# Fitting a minibinder to a LysR family regulator

How does a protein grip a surface where aromatic rings sit among charged side chains? Rings favor cover from water, while charges are costly to bury without a partner. That is the problem posed by this largely helical site on a LysR family transcriptional regulator from a Planctomycetaceae bacterium.

Target sequence: MTATKSSNMPMTVRPRVKLWLESQEESVLCSGLCSMLRAVEETGSIKHAAKQVDRSYRFVWARIKEAEEALGQTLVETQVGGSGANRSELTDLARDLLREFDDLRSEVYHLVDNVFTKRLNKTLSKHQRPK

Starting binder: EMTREEARKELKEDLYFLKLVKKELRRLKKSDDENVPADLEEMMEQYAEAKQEILKYFYAYGFSEEDFEEFEKEFEEVEEKMEEVEEYLAEKRQ

The 94-residue binder begins without a reliably predicted position on the target. Each mutant is compared with the working design, the best so far. All structures and outcomes here are computed, and none has been confirmed by experiment.

## E42Q and E49Y

Two glutamates in binder helix 2, neither with an established contact, become glutamine and tyrosine. Is binding preserved in this mutant?

Result: No, predicted binding is reduced. Removing these negative charges leaves the binder's position uncertain, so there are no contacts to explain the decline. Both swaps are dropped.

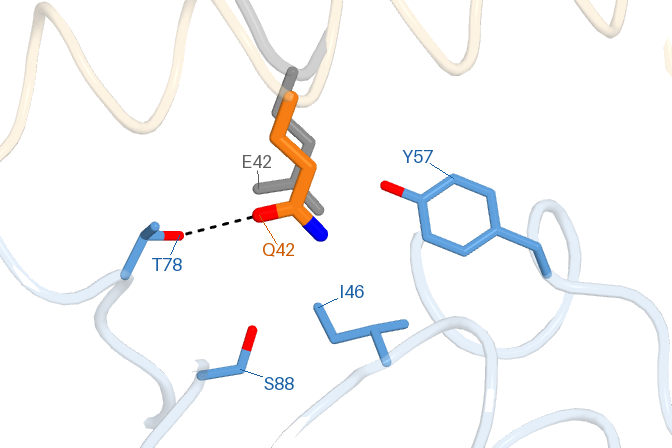
E42Q, with the old side chain gray, the new one orange, and target residues I46, Y57, T78 and S88 blue. Dashes in these pictures mark polar contacts in a single prediction; a bond that most other predictions lack is treated as absent in the text.

## F17E

F17, in binder helix 1 and without a known partner, trades its ring for an acid. Does F17E weaken or strengthen the grip?

Result: It weakens the predicted grip. Neither version docks convincingly, leaving the reason open. F17 stays.

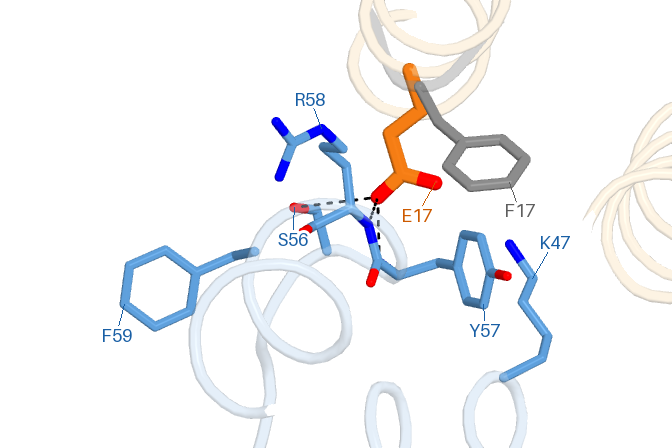
F17E near target S56, Y57, R58 and F59, with the old binder laid onto the new pose.

## Q46L

Polar Q46 in binder helix 2, also without defined contacts, becomes a nonpolar leucine. Verdict on Q46L?

Result: Highly beneficial in the prediction. The binder now takes a definite position, with L46 against target Y57, R58 and W61. Two rings and an arginine's hydrocarbon stem probably suit leucine better than an amide that needs hydrogen bonds. Q46L enters the working design.

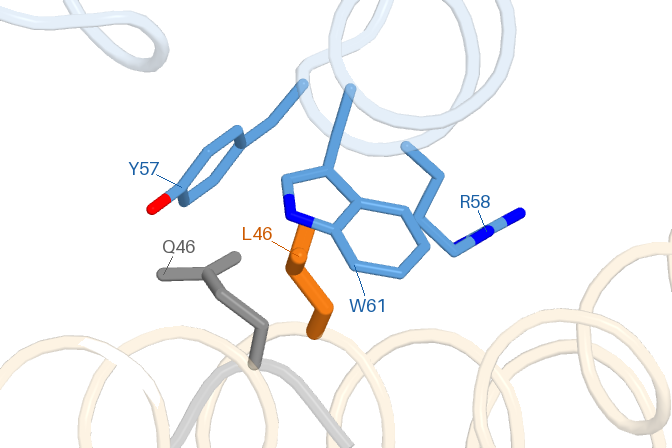
Q46L beside target Y57, R58 and W61.

## F17D

Binder F17 now rests against target R58 and W61. True or false: replacing it with aspartate changes binding very little.

Result: False; predicted binding deteriorates sharply, and the docking becomes uncertain again. An acid might pair with arginine, but apparently cannot replace the ring's broad nonpolar surface. The swap is discarded.

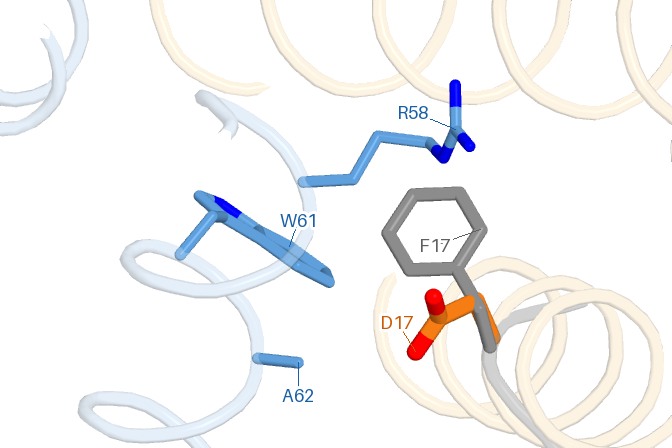
F17D laid onto the earlier design's pose, near target R58, W61 and A62.

## L20V

L20 in binder helix 1 touches target W61, A62 and K65. Is the interaction likely to be reinforced by a smaller valine?

Result: Yes, it is predicted to be reinforced. V20 touches only target A62, but binder E13 gains a salt bridge to target R55 and contact with F59, while binder Y16 reaches target A62. Binder R27 also escapes the like charge of target K65, though binder E45 loses its bridge to target K47. Less bulk may let the whole helix settle better. L20V is kept.

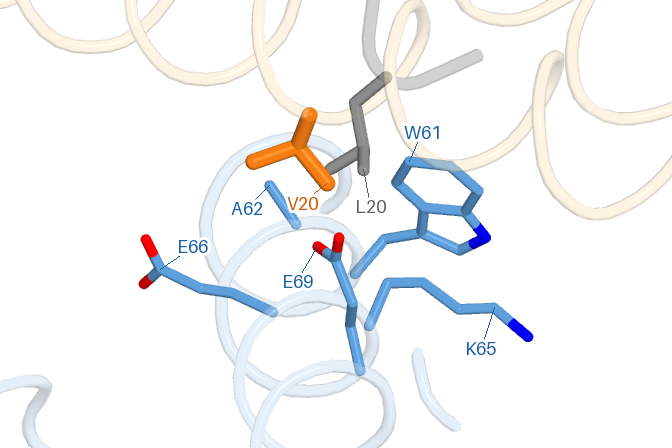
L20V with target W61, A62, K65, E66 and E69.

## E13G

Glycine removes the helix 1 side chain that pairs with target R55 and lies against F59. Does E13G reduce binding?

Result: Yes, it reduces predicted binding. G13 makes no lasting contact, and binder L46 and E49 lose touch with target R58. The missing salt bridge and glycine's tendency to loosen helices could both contribute. E13 stays.

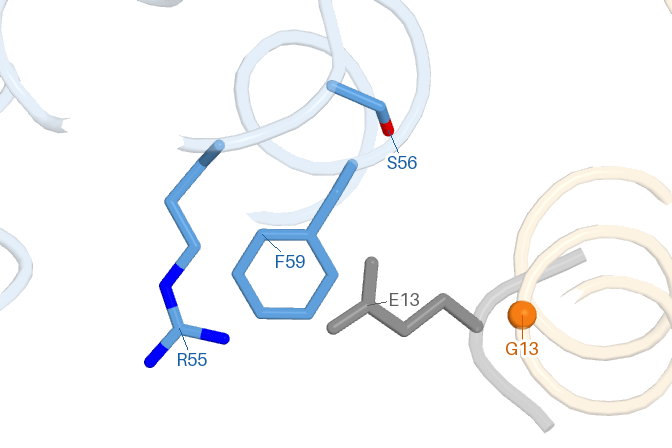
E13G beside target R55, S56 and F59.

## F17Q

Glutamine puts a neutral amide where binder F17 meets target R58 and W61. Is binding preserved in the F17Q mutant?

Result: No, predicted binding is greatly reduced, with no dependable docking. Since glutamine is uncharged, the trouble with the acids probably goes beyond charge to the loss of the ring. The working design stands.

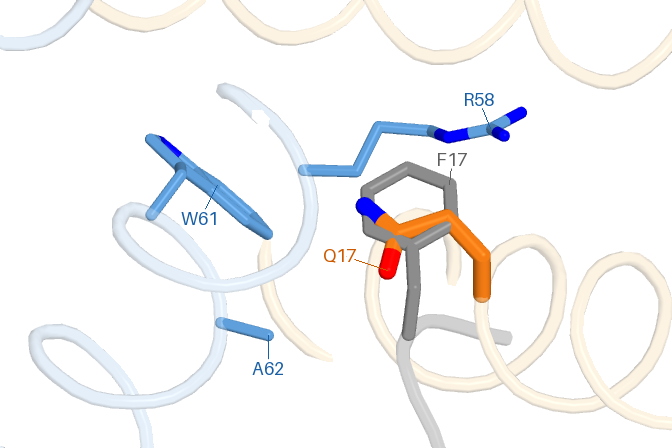
F17Q with target R58, W61 and A62.

## F17H

Histidine offers target R58 and W61 a smaller, more polar ring than binder F17. Does F17H weaken or strengthen the grip?

Result: It greatly weakens the modelled grip, and the binder has no clear placement. Aromatic character alone seems insufficient, so F17 remains.

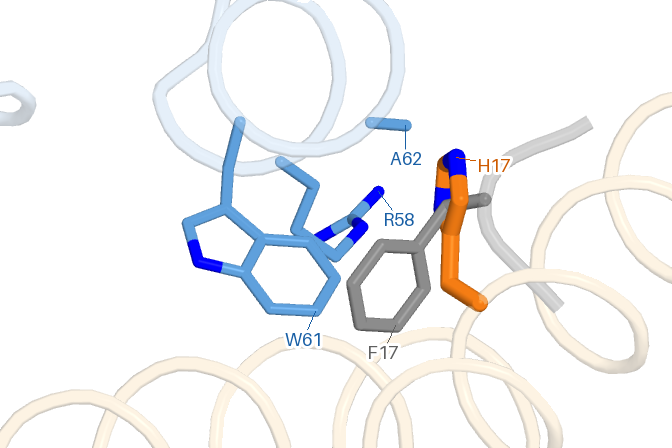
F17H with target R58, W61 and A62.

## F17W

Tryptophan brings a larger double ring to the same binder position, facing target R58 and W61. Verdict on F17W?

Result: Strongly detrimental to predicted binding. Docking is again unresolved, and the swap is rejected. Tryptophan may be too bulky, which suggests that phenylalanine supplies both a fitting size and a nonpolar face.

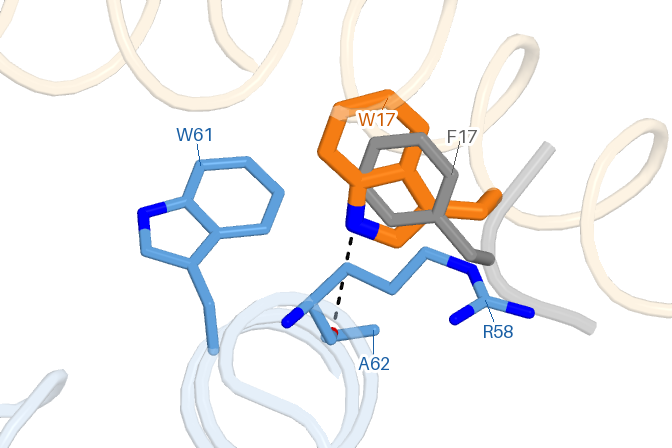
F17W with target R58, W61 and A62.

## L28A

L28 in binder helix 1 has no persistent target contact. True or false: trimming it to alanine changes binding very little.

Result: False; predicted binding improves. A28 also stays off the target, yet binder K9 gains a hydrogen bond to the backbone of target D54, and binder E13 bonds to the backbone and side chain of target S56. Binder V21 and E24 lose contact with target W61. Altered packing within the binder may shift the helix. L28A carries forward.

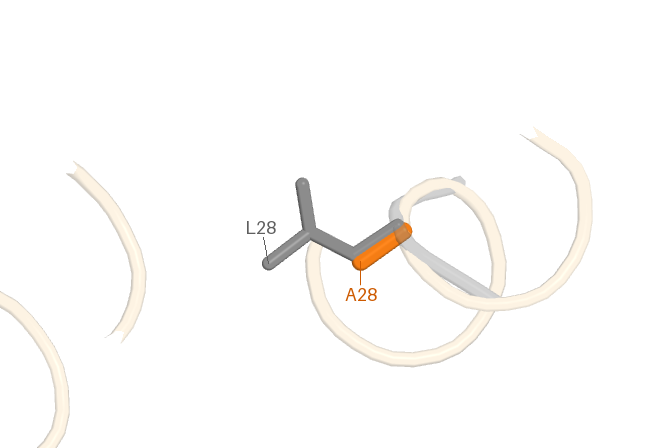
L28A, with the old binder laid onto the new pose and no target residue close enough to draw.

## E42Q and E53A

In binder helix 2, E42 touches and hydrogen-bonds to target W61, while E53 forms a salt bridge with target R58. Are glutamine and alanine, respectively, likely to reinforce the interaction?

Result: No, the predicted interaction is left about as is. Both new residues only graze their partners, and binder E49 also loses its bridge to target R58. These polar contacts may gain little over contact with water. Neither swap is adopted.

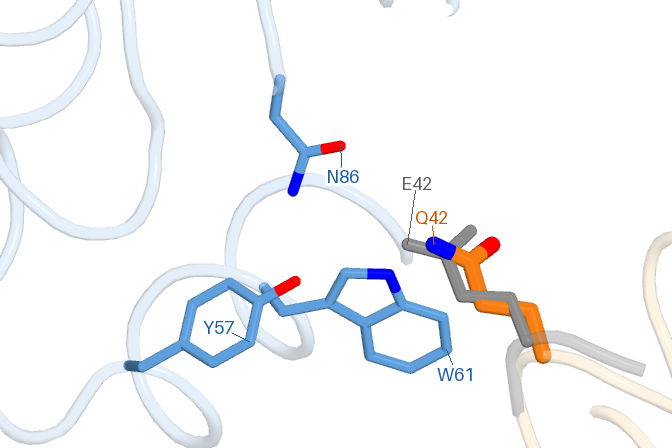
E42Q near target Y57, W61 and N86.

## M43I

Flexible M43 in binder helix 2 leans on target W61. Does a branched isoleucine reduce binding?

Result: No, predicted binding holds. I43 meets the same ring, suggesting that either nonpolar shape serves. With no clear gain, M43 stays.

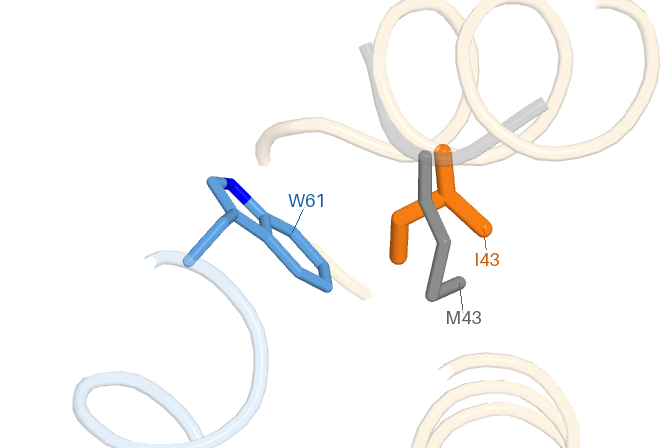
M43I beside target W61.

## M82L

M82 lies in binder helix 3, without a regular partner on the target. Is binding preserved when it becomes leucine?

Result: Yes, predicted binding is essentially preserved. L82 finds no partner either, as might be expected of a conservative swap outside the interface. It is not carried forward.

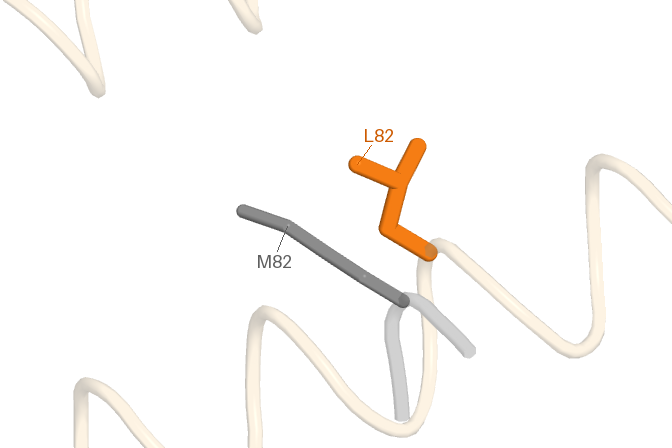
M82L, with no target residue close enough to draw.

## L46F

Binder L46 nestles against target Y57, R58 and W61. Does a larger phenylalanine weaken or strengthen the grip?

Result: It weakens the predicted grip severely. F46 touches the same residues, but binder K9 and E13 lose their hydrogen bonds to the target backbone at D54 and S56. The extra bulk may lever helix 1 away from that loop. L46 is retained.

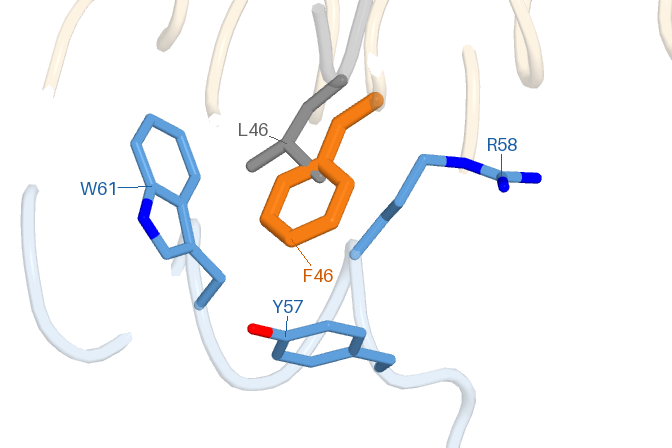
L46F with target Y57, R58 and W61.

## E24L and R27H

In binder helix 1, E24 sits near the like charge of target E69, while binder R27 touches that glutamate and forms a salt bridge with it. Verdict on E24L with R27H?

Result: Beneficial, by prediction. L24 lies against target W61 and E69, H27 touches and hydrogen-bonds to target E69, and binder V20 reaches target E66. Trading repulsion for packing is a plausible cause, but the swaps arrive together and neither can claim the credit. Both join the working design.

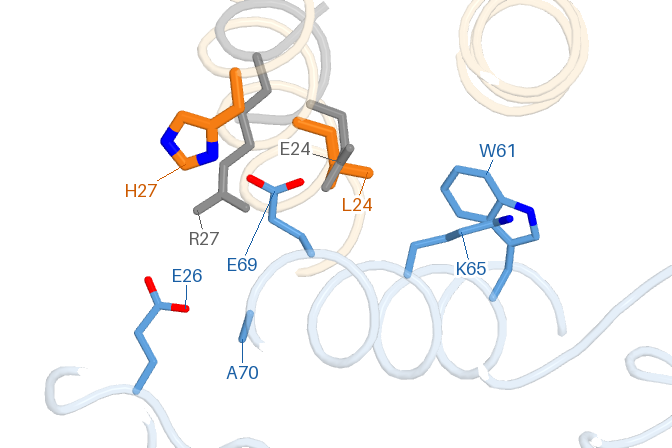
E24L and R27H among target E26, W61, K65, E69 and A70.

## D14K

D14 in binder helix 1 forms a salt bridge with target R58. True or false: reversing its charge with lysine changes binding very little.

Result: False; computed binding deteriorates badly. K14 puts a positive charge beside target R58. The backbone hydrogen bonds to target D54 and S56 disappear, as does binder F17's contact with target A62. Repulsion probably displaces this end of the helix. D14 stays.

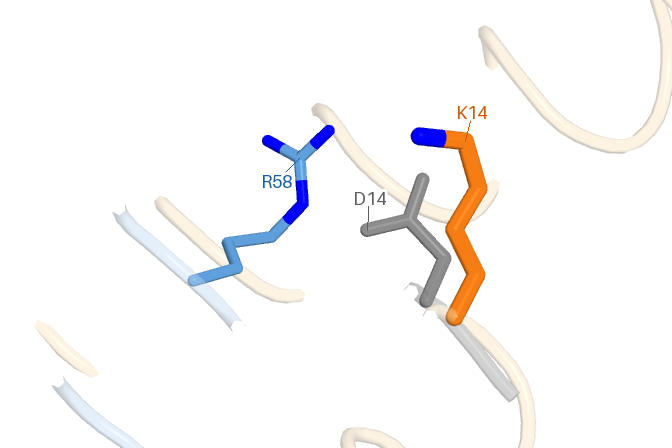
D14K beside target R58.

## D14N and E42F

Binder D14 pairs with target R58, while binder E42 now hydrogen-bonds to target Y57 and W61 and rests on the latter. Are D14N and E42F likely to reinforce the interaction?

Result: No, the modelled interaction stays about the same. N14 hydrogen-bonds to target R58, and F42 lies against target W61. Neither negative charge appears essential, although one swap could be offsetting the other. Both are set aside.

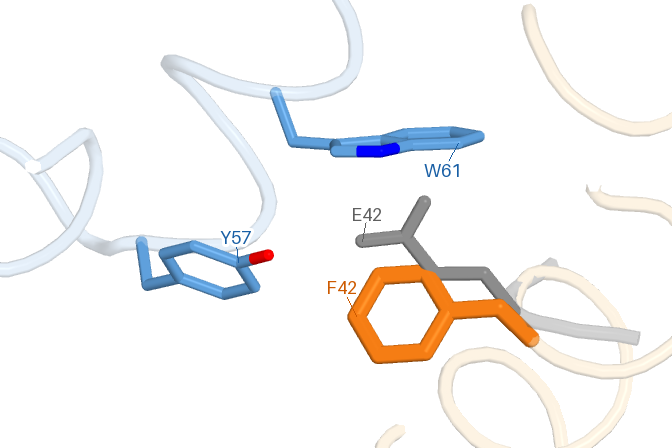
E42F beside target Y57 and W61.

## L24R

Binder L24, which touches target W61 and E69, becomes a positively charged arginine. Does L24R reduce binding?

Result: No, predicted binding holds. R24 lies against target K65 despite their like charges, and salt bridges from binder K23 and E49 to target E66 and R58 are lost. These contacts do not readily explain the tolerance. Leucine seems dispensable, so the earlier gain may owe more to removing the binder's E24 or introducing H27. L24 stays.

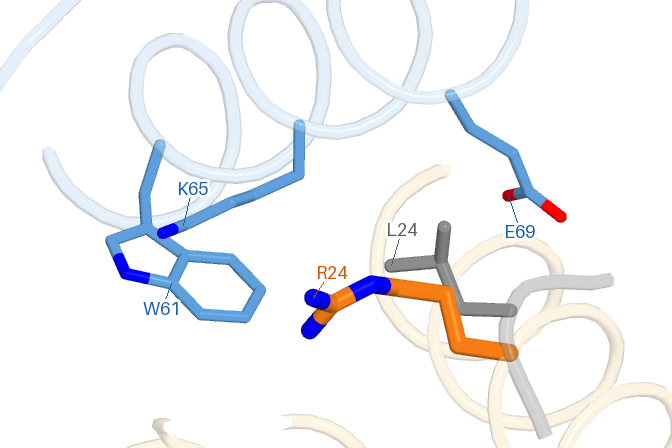
L24R with target W61, K65 and E69.

## What this target wants from a binder

The best design carries Q46L, L20V, L28A, E24L and R27H. It has a confidently modelled interface and far better predicted binding than the start.

Final binder: EMTREEARKELKEDLYFLKVVKKLLRHAKKSDDENVPADLEEMMELYAEAKQEILKYFYAYGFSEEDFEEFEKEFEEVEEKMEEVEEYLAEKRQ

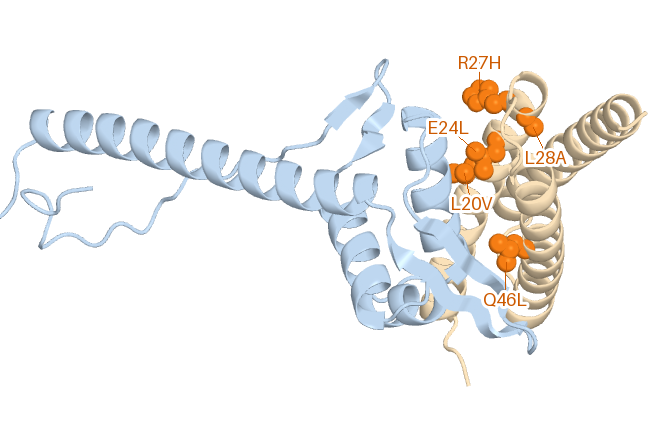
The whole final complex, with the target pale blue, the binder pale orange and side chains that differ from the start as orange spheres.

The predictions favor a closely sized nonpolar center, with binder F17 and L46 covering the target patch formed by Y57, R58, W61 and A62. Every replacement tried at binder position 17 fares worse, and leucine at 46 far outperforms both glutamine and phenylalanine. Smaller side chains, valine at 20 and alanine at 28, are preferred to leucine, perhaps because they help seat helix 1.

Around that center, the predictions favor binder E13 reaching target R55 and S56, and an acid, or possibly a neutral hydrogen-bond acceptor, at binder position 14 facing target R58. Near target E69, they favor binder H27 together with leucine or arginine at 24. Binder positions 42, 43 and 53 look more forgiving. The changes to avoid are glycine at 13, a positive charge at 14, and polar or oversized side chains at 17 and 46.